# Shaping a nanobody against ribonuclease VapC

Target, ribonuclease VapC from Micrococcales: MDYPVILLDTNVLIAPPAVWPAGAVLGSSIISLAELQHGIRSSASEEIRRNRVHRLAVWRELMDWILFDEHAAESYGELAARVKRLRPQHARSKDIMIAAQAHSLGIPLMTRNARDFEWVEDVVEILEAGD

Starting nanobody: QVQLQESGGGLVQAGGSLRLSCAVSGSTFNILRTGWYRQAPGKQREFVASIRRDGGTKYRDSVKGRFTISRDNAKNTVYLQMNSLKPEDTAVYYCNAYALNRGSRTGTQDYWGQGTQVTVSS

Here is the predicted structure of the unmutated complex.
Amino acid sequence: MDYPVILLDTNVLIAPPAVWPAGAVLGSSIISLAELQHGIRSSASEEIRRNRVHRLAVWRELMDWILFDEHAAESYGELAARVKRLRPQHARSKDIMIAAQAHSLGIPLMTRNARDFEWVEDVVEILEAGD
Amino acid sequence: QVQLQESGGGLVQAGGSLRLSCAVSGSTFNILRTGWYRQAPGKQREFVASIRRDGGTKYRDSVKGRFTISRDNAKNTVYLQMNSLKPEDTAVYYCNAYALNRGSRTGTQDYWGQGTQVTVSS
């Protein structure tokens, strides 16, 4: 059996499931690293900021951060054009970028909110994170 | 780590065909994408074709319909079938693999073979 390779959405990093798919190799997006860094600097209190710093430090020890390369950029152009056609207002650019990474690699994207990715479900496998 | 070894290059007349092979060894379960690039003298390396982990393929526009990338998982080998070859296809062809790699700064890395020469005469 091939080991599944799964790209994690930012909200999965923030709230990881208790159980992962068996044997899965987990990848994270460099876009998610950027979002986590922003969250630290936007924290409502020092206690929240410290907790977020600690969690990011743990993730940085564990995760591979997938870069947004030329193949991802080509997928982004395709997916952003699709968002424009299917919805007059596009999805968040960061969501489109993360989906483009998954699309360019042919791997599933795991998220806590599959509705954010309904527009791409036919070309990217979307996995909903459990509890 | 991932190691790549190309073969199948050579001299061929315009309109002819060649099949390039890329034997992939090492930690192959981490590979997300494999493909072919080429570089002619004095030019930058350019993308030719790729095959994703799920089997999806992509081609440079100038080779669509003439080149076919495929993969044999049992042999850990990626192929580039090149038909209707033109003198402008003359280049060194490099196999590439893009993989997860905890040893790199970003956690991913491109691996490259040594290249195989393809020469298309008029």

The site includes the target's D64–L67 loop, a polar patch of D69, H71 and E74, and the H103–I107 stretch, together with Y3 and V5. Both chains are numbered sequentially, without an antibody numbering scheme.

Every binding outcome here is computed from predicted structures, and nothing is measured. Each candidate carries replacements in the template, the best design so far, which is initially the starting nanobody.

## Candidate 1

How does predicted affinity change with R33A, L100F and T108S?

Prediction: It falls sharply, and the template stays.

In the template, R33 forms a salt bridge with target D69 and rests against target H71, while binder L100 and T108 both contact target I66. Alanine removes the charge, phenylalanine adds bulk and serine gives up a methyl group. The candidate cannot be placed reliably, so its contacts are unknown.

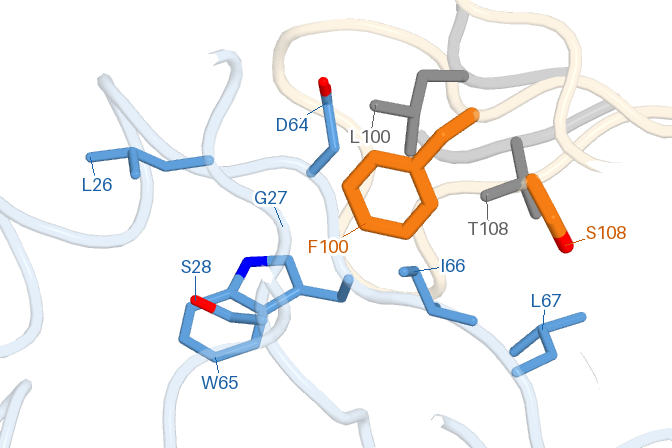
L100F and T108S are overlaid on the template's pose near target D64–L67, with old side chains gray, new ones orange and target residues blue. In every panel, a dashed line is a polar contact in that particular model; some don't hold up in repeat predictions, and the text doesn't count them.

## Candidate 2

Does the T106G, G107I candidate show enhanced predicted affinity over the template?

Prediction: Yes, greatly enhanced. It becomes the template.

In CDR3, binder position 106 loses its contact with target L67 but keeps its backbone hydrogen bond to target W65. The new isoleucine takes over against L67, where the glycine it replaces only grazed target D64 and W65. Elsewhere, binder L32 reaches target I66, binder R33 meets target L105, and the binder's N101 backbone bonds to target D64. Isoleucine plausibly covers the hydrophobic leucine better, though the glycine's flexibility may also contribute.

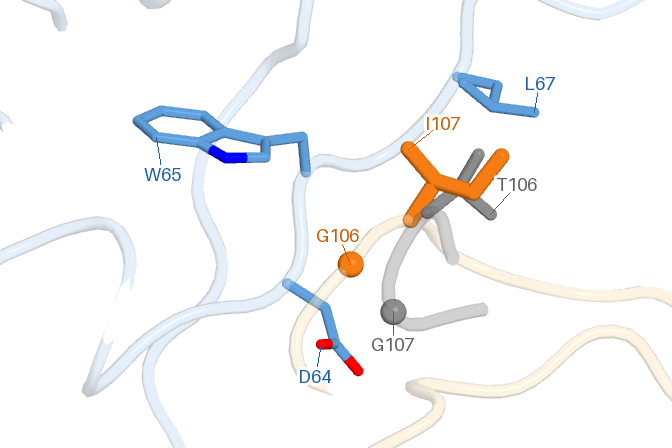
T106G and G107I appear with target D64, W65 and L67.

## Candidate 3

Is the F29L, L32I, S50A candidate expected to bind the target worse?

Prediction: Yes, far worse. The template is unchanged.

In CDR1, L32 touches target V5, I66 and L105, whereas isoleucine keeps only L105. Binder L29 gains target Y3, and A50 in CDR2 loses serine's faint contact with target H71. The hydrogen bond from framework Y37 to that histidine also disappears. Isoleucine branches closer to the backbone and may fit the hydrophobic patch less well, but its effect is not isolated.

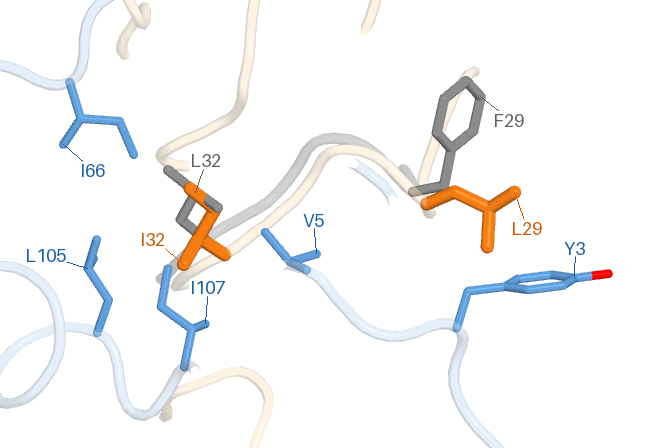
L32I and F29L are shown with target Y3, V5, I66 and L105.

## Candidate 4

Judge R33Y, G106R and T108R together: does modelled binding drop?

Prediction: Yes, it drops steeply, and none is kept.

Tyrosine cannot reproduce binder R33's salt bridge to target D69. Binder G106 and T108 hydrogen-bond to the backbone of target W65, and long arginines may crowd that close approach. This is inference, since the model finds no dependable arrangement for the complex.

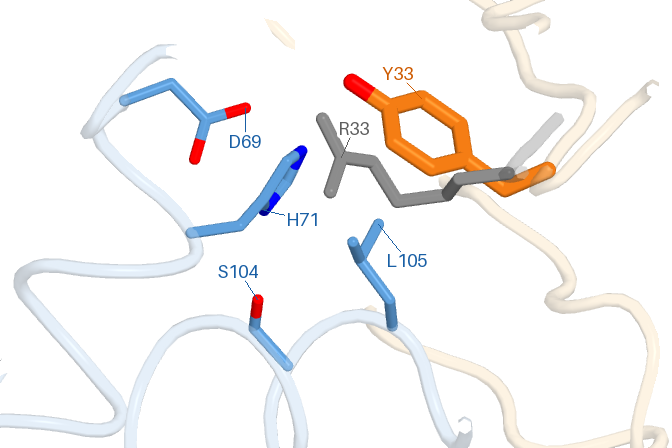
R33Y is drawn with target D69, H71, S104 and L105.

## Candidate 5

Would R52N and D54N tighten or loosen the predicted grip on the target?

Prediction: Tighten it. Both enter the template.

In CDR2, R52 bonds to the backbone of target H103 and lies along target S104–G106. Asparagine bonds instead to the backbone of target S104 and still touches target L105. Binder position 54 contacts target G106 before and after. Compact, neutral amides may suit a stretch that offers backbone groups as partners, although neither replacement can be credited alone.

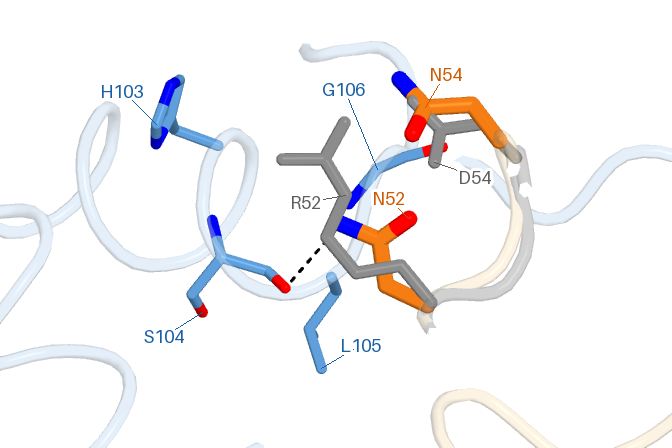
R52N and D54N appear beside target H103–G106.

## Candidate 6

Weaker or stronger in the model: the binder with R33V, K58H and I107F?

Prediction: Much weaker. The template stands.

Binder R33 and K58 lose their salt bridges to target D69 and E74, respectively. Valine only brushes target S104 and L105, and histidine finds no lasting partner. Binder position 107 moves from target L67 to target I30 and W65. Losing positive charge opposite the acidic patch is a likely cost.

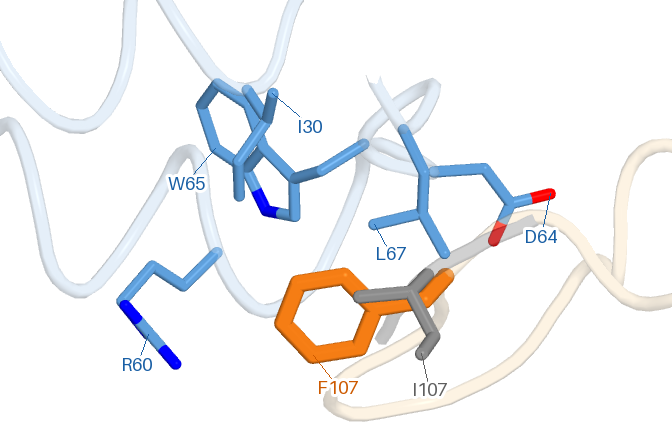
Binder I107F is shown with target I30, W65 and L67.

## Candidate 7

What happens to predicted affinity with R53L, K58E and Y98D?

Prediction: It falls a long way, so the template remains.

Leucine preserves most of binder R53's contacts but loses the hydrogen bond to target Y3's backbone. Binder position 58 trades its salt bridge with target E74 for a hydrogen bond to target H71. Binder Y98, which touched target L105 and bonded to target L67's backbone, becomes an acid near target D69, and binder R33's salt bridge is lost. Charge repulsion probably contributes.

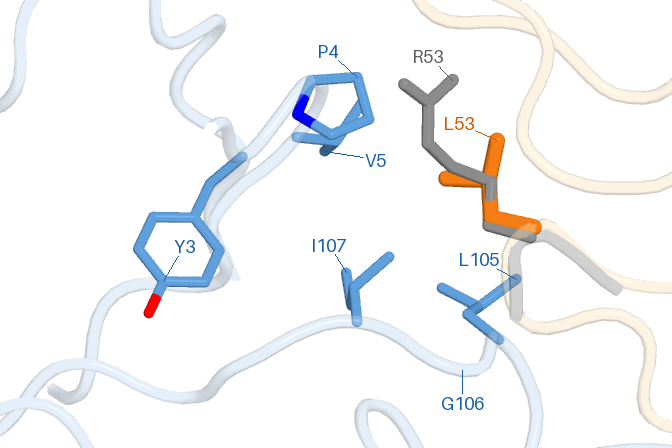
R53L appears with target Y3, V5, L105 and I107.

## Candidate 8

Do F29L, N54Y and G103M enhance computed affinity over the template?

Prediction: No, it is greatly diminished. All are discarded.

Binder L29 gains target Y3, and Y54 keeps target G106 while adding a hydrogen bond to target E125. In CDR3, methionine loses glycine's backbone hydrogen bond to target D64. The loop may need glycine's flexibility, but the contacts alone do not explain so large a decline.

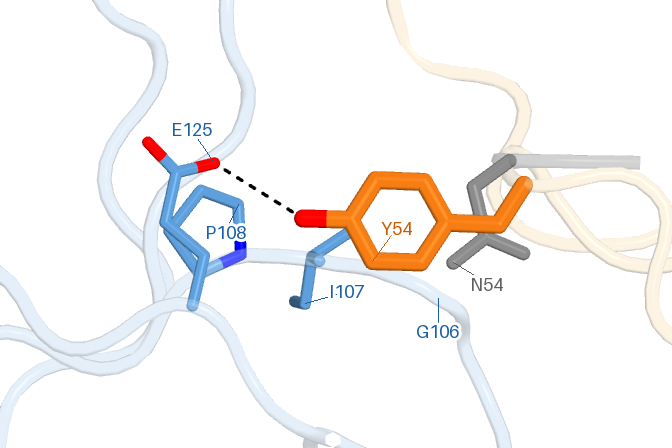
N54Y is drawn with target G106, P108 and E125.

## Candidate 9

Is the F29S, Y98F, S104G candidate predicted to bind worse?

Prediction: No, better. It is the new template.

Without its hydroxyl, binder position 98 loses the hydrogen bond to target L67's backbone, but the ring now meets target I66 as well as L105. A purely hydrophobic ring may suit those neighbours. Binder positions 29 and 104 make little contact before or after, though indirect contributions from them cannot be excluded.

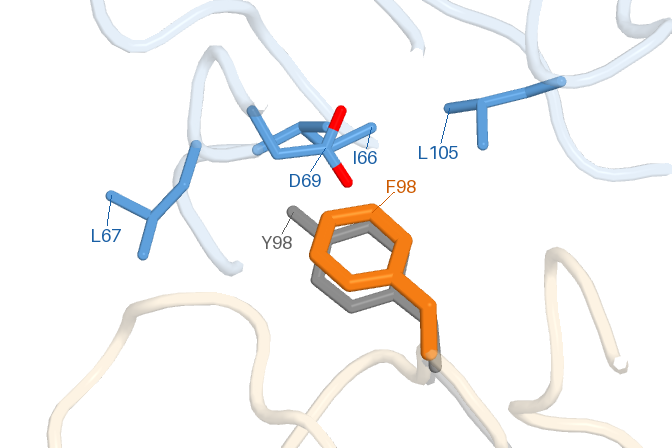
Y98F is shown with target I66, L67, D69 and L105.

## Candidate 10

Consider L32R, K58F and F98L: does predicted binding drop?

Prediction: Yes, it drops heavily. The template is retained.

No trustworthy pose emerges, leaving the template's contacts as the guide. Arginine would bring charge to where binder L32 meets hydrophobic target V5 and L105. Phenylalanine cannot form a salt bridge with target E74, and leucine offers less surface than binder F98 to target I66 and L105.

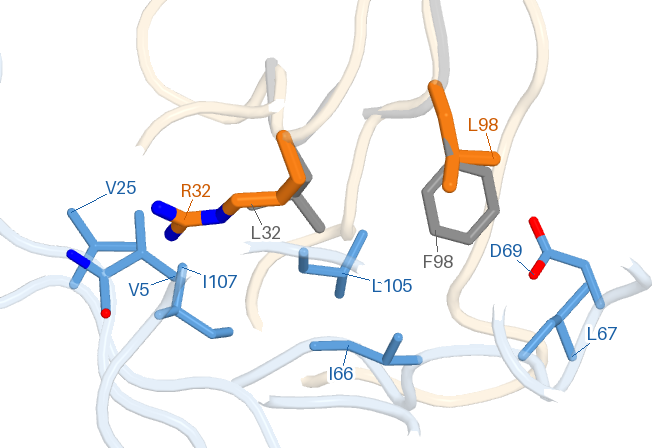
L32R and F98L are laid onto the template's pose near target V5, I66 and L105.

## Candidate 11

Would F98Y, L100E and I107T tighten or loosen the modelled grip?

Prediction: Loosen it considerably. Nothing carries forward.

In the template, F98 and L100 lie against target I66, and binder I107 against target L67. Every replacement makes this face more polar, which probably suits those hydrophobic partners poorly, though the candidate's placement is uncertain. Earlier templates accommodate Y98, so suspicion falls more on the glutamate and threonine.

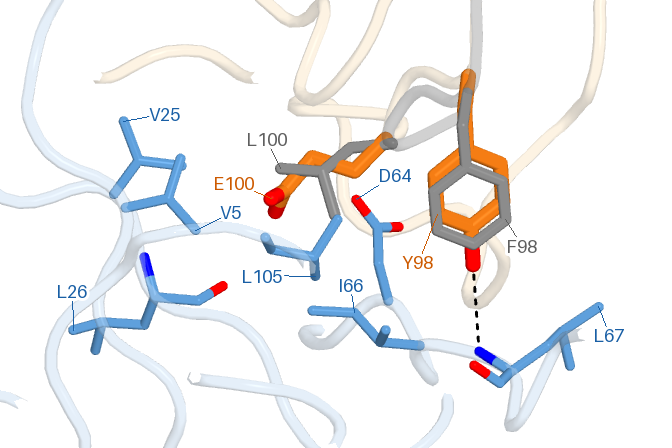
F98Y and L100E appear with target D64, I66, L67 and L105.

## Candidate 12

Is the binder with N52Q and L100I expected to be weaker or stronger?

Prediction: Far weaker. The template holds.

Glutamine keeps asparagine's contacts and adds others, including a hydrogen bond to target H103's backbone. Binder position 100 shifts from target I66 to target D64. Exchanging a hydrophobic partner for a charged one may hurt, but these modest changes do not fully explain the size of the loss.

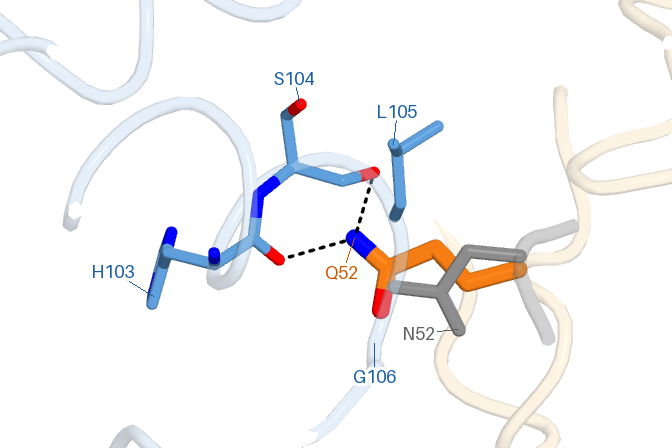
N52Q is drawn beside target H103–G106.

## Candidate 13

How does predicted affinity respond to R33S, N52R and T108M?

Prediction: It falls substantially, and the template stays.

Serine gives up the charge that pairs binder R33 with target D69. Arginine returns to binder position 52, where asparagine bonded to target S104's backbone. Methionine lengthens binder position 108, which sits close against target W65–L67. With no reliable pose, the blame cannot be divided.

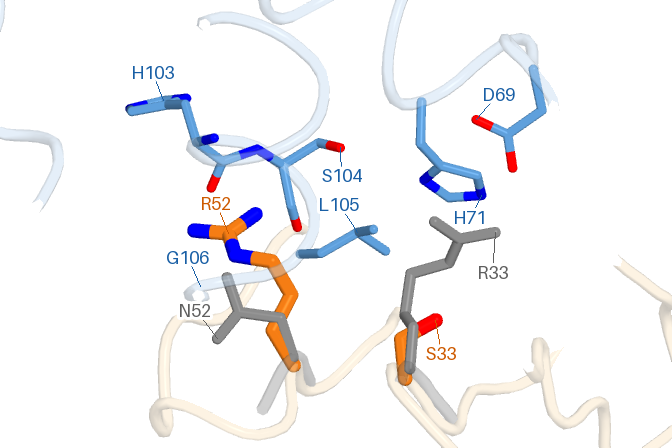
N52R and R33S are overlaid on the template's pose near target D69, H71 and H103–G106.

## Candidate 14

Does the L32K, K58W, T108D candidate show enhanced predicted affinity?

Prediction: No, severely diminished. It is set aside.

Binder L32 contacts target V5 and L105, and binder T108 contacts target I66, so both new charges would face hydrophobic surface. Tryptophan removes the charge paired with target E74. Any of these could matter, but the model cannot settle on a position for this binder.

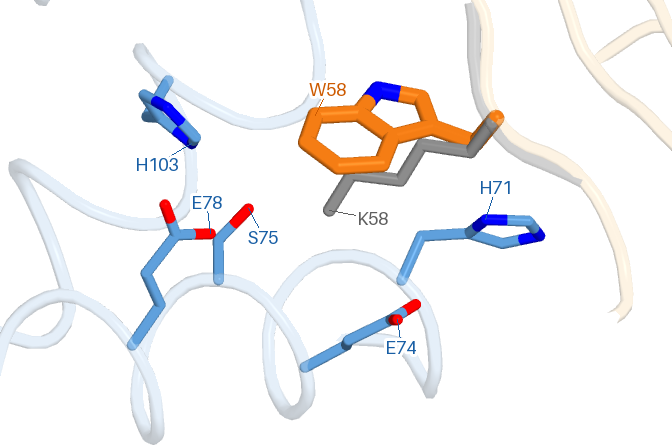
K58W is laid onto the template's pose near target H71, E74 and E78.

## Candidate 15

Is the R33L, G106T candidate expected to bind worse?

Prediction: Yes, much worse. The template is kept.

Leucine retains binder R33's contact with target H71 but loses the salt bridge to target D69. Threonine preserves the backbone bond to target W65 and adds a hydrogen bond to target D64, while binder R105 gains a salt bridge with target E61. These gains apparently cannot offset losing the arginine, the flexible glycine, or both.

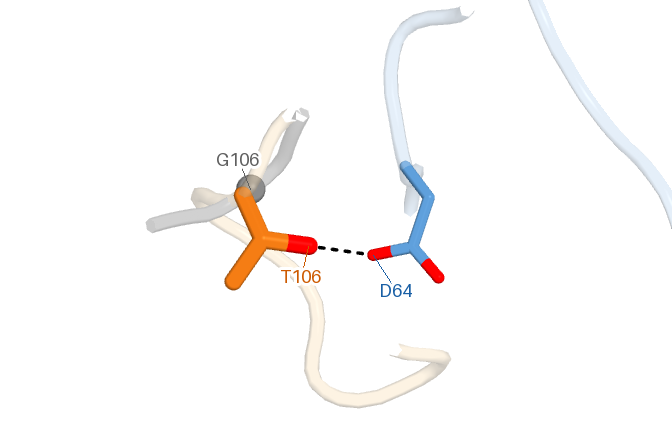
Binder G106T is shown with target D64.

## The resulting design

Candidate 9 is the best overall and is predicted to bind far better than the start. It carries F29S, R52N, D54N, Y98F, S104G, T106G and G107I.

Final sequence: QVQLQESGGGLVQAGGSLRLSCAVSGSTSNILRTGWYRQAPGKQREFVASINRNGGTKYRDSVKGRFTISRDNAKNTVYLQMNSLKPEDTAVYYCNAFALNRGGRGITQDYWGQGTQVTVSS

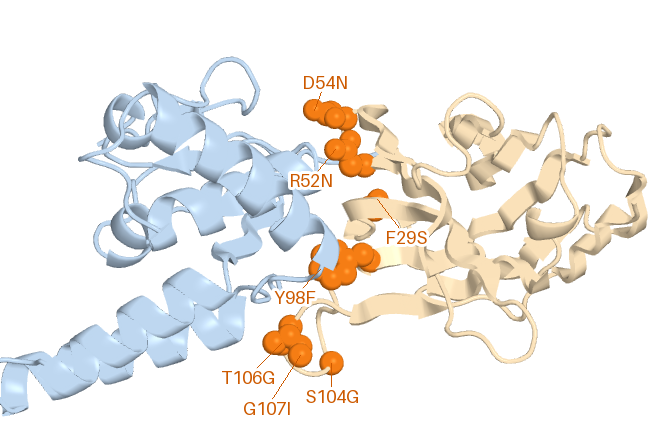
The final complex shows the target in pale blue and the binder in pale orange, with side chains that differ from the start as orange spheres.

## What this target wants

Because replacements always come in groups, preferences at single positions are inferences. The predictions favor hydrophobic binder residues L32, F98, L100 and I107 over target V5, I66, L67 and L105. They also favor positive binder R33 and K58 opposite target D69 and E74, with framework Y37 and F47 against target H71.

Where the target offers its backbone, compact residues generally fare well: binder G106 and T108 along target W65, and binder N52 and N54 beside target S104–G106. The longer binder R53 reaches the backbone of target Y3, and the CDR3 backbone at N101 and R102 bonds to target D64.

The predictions argue against removing binder R33 or K58, placing acids near target D69 and E74, charging the hydrophobic face, or enlarging binder position 108. Even leucine to isoleucine at binder position 32 or 100 appears only in candidates predicted to bind far worse, so shape probably matters alongside hydrophobicity.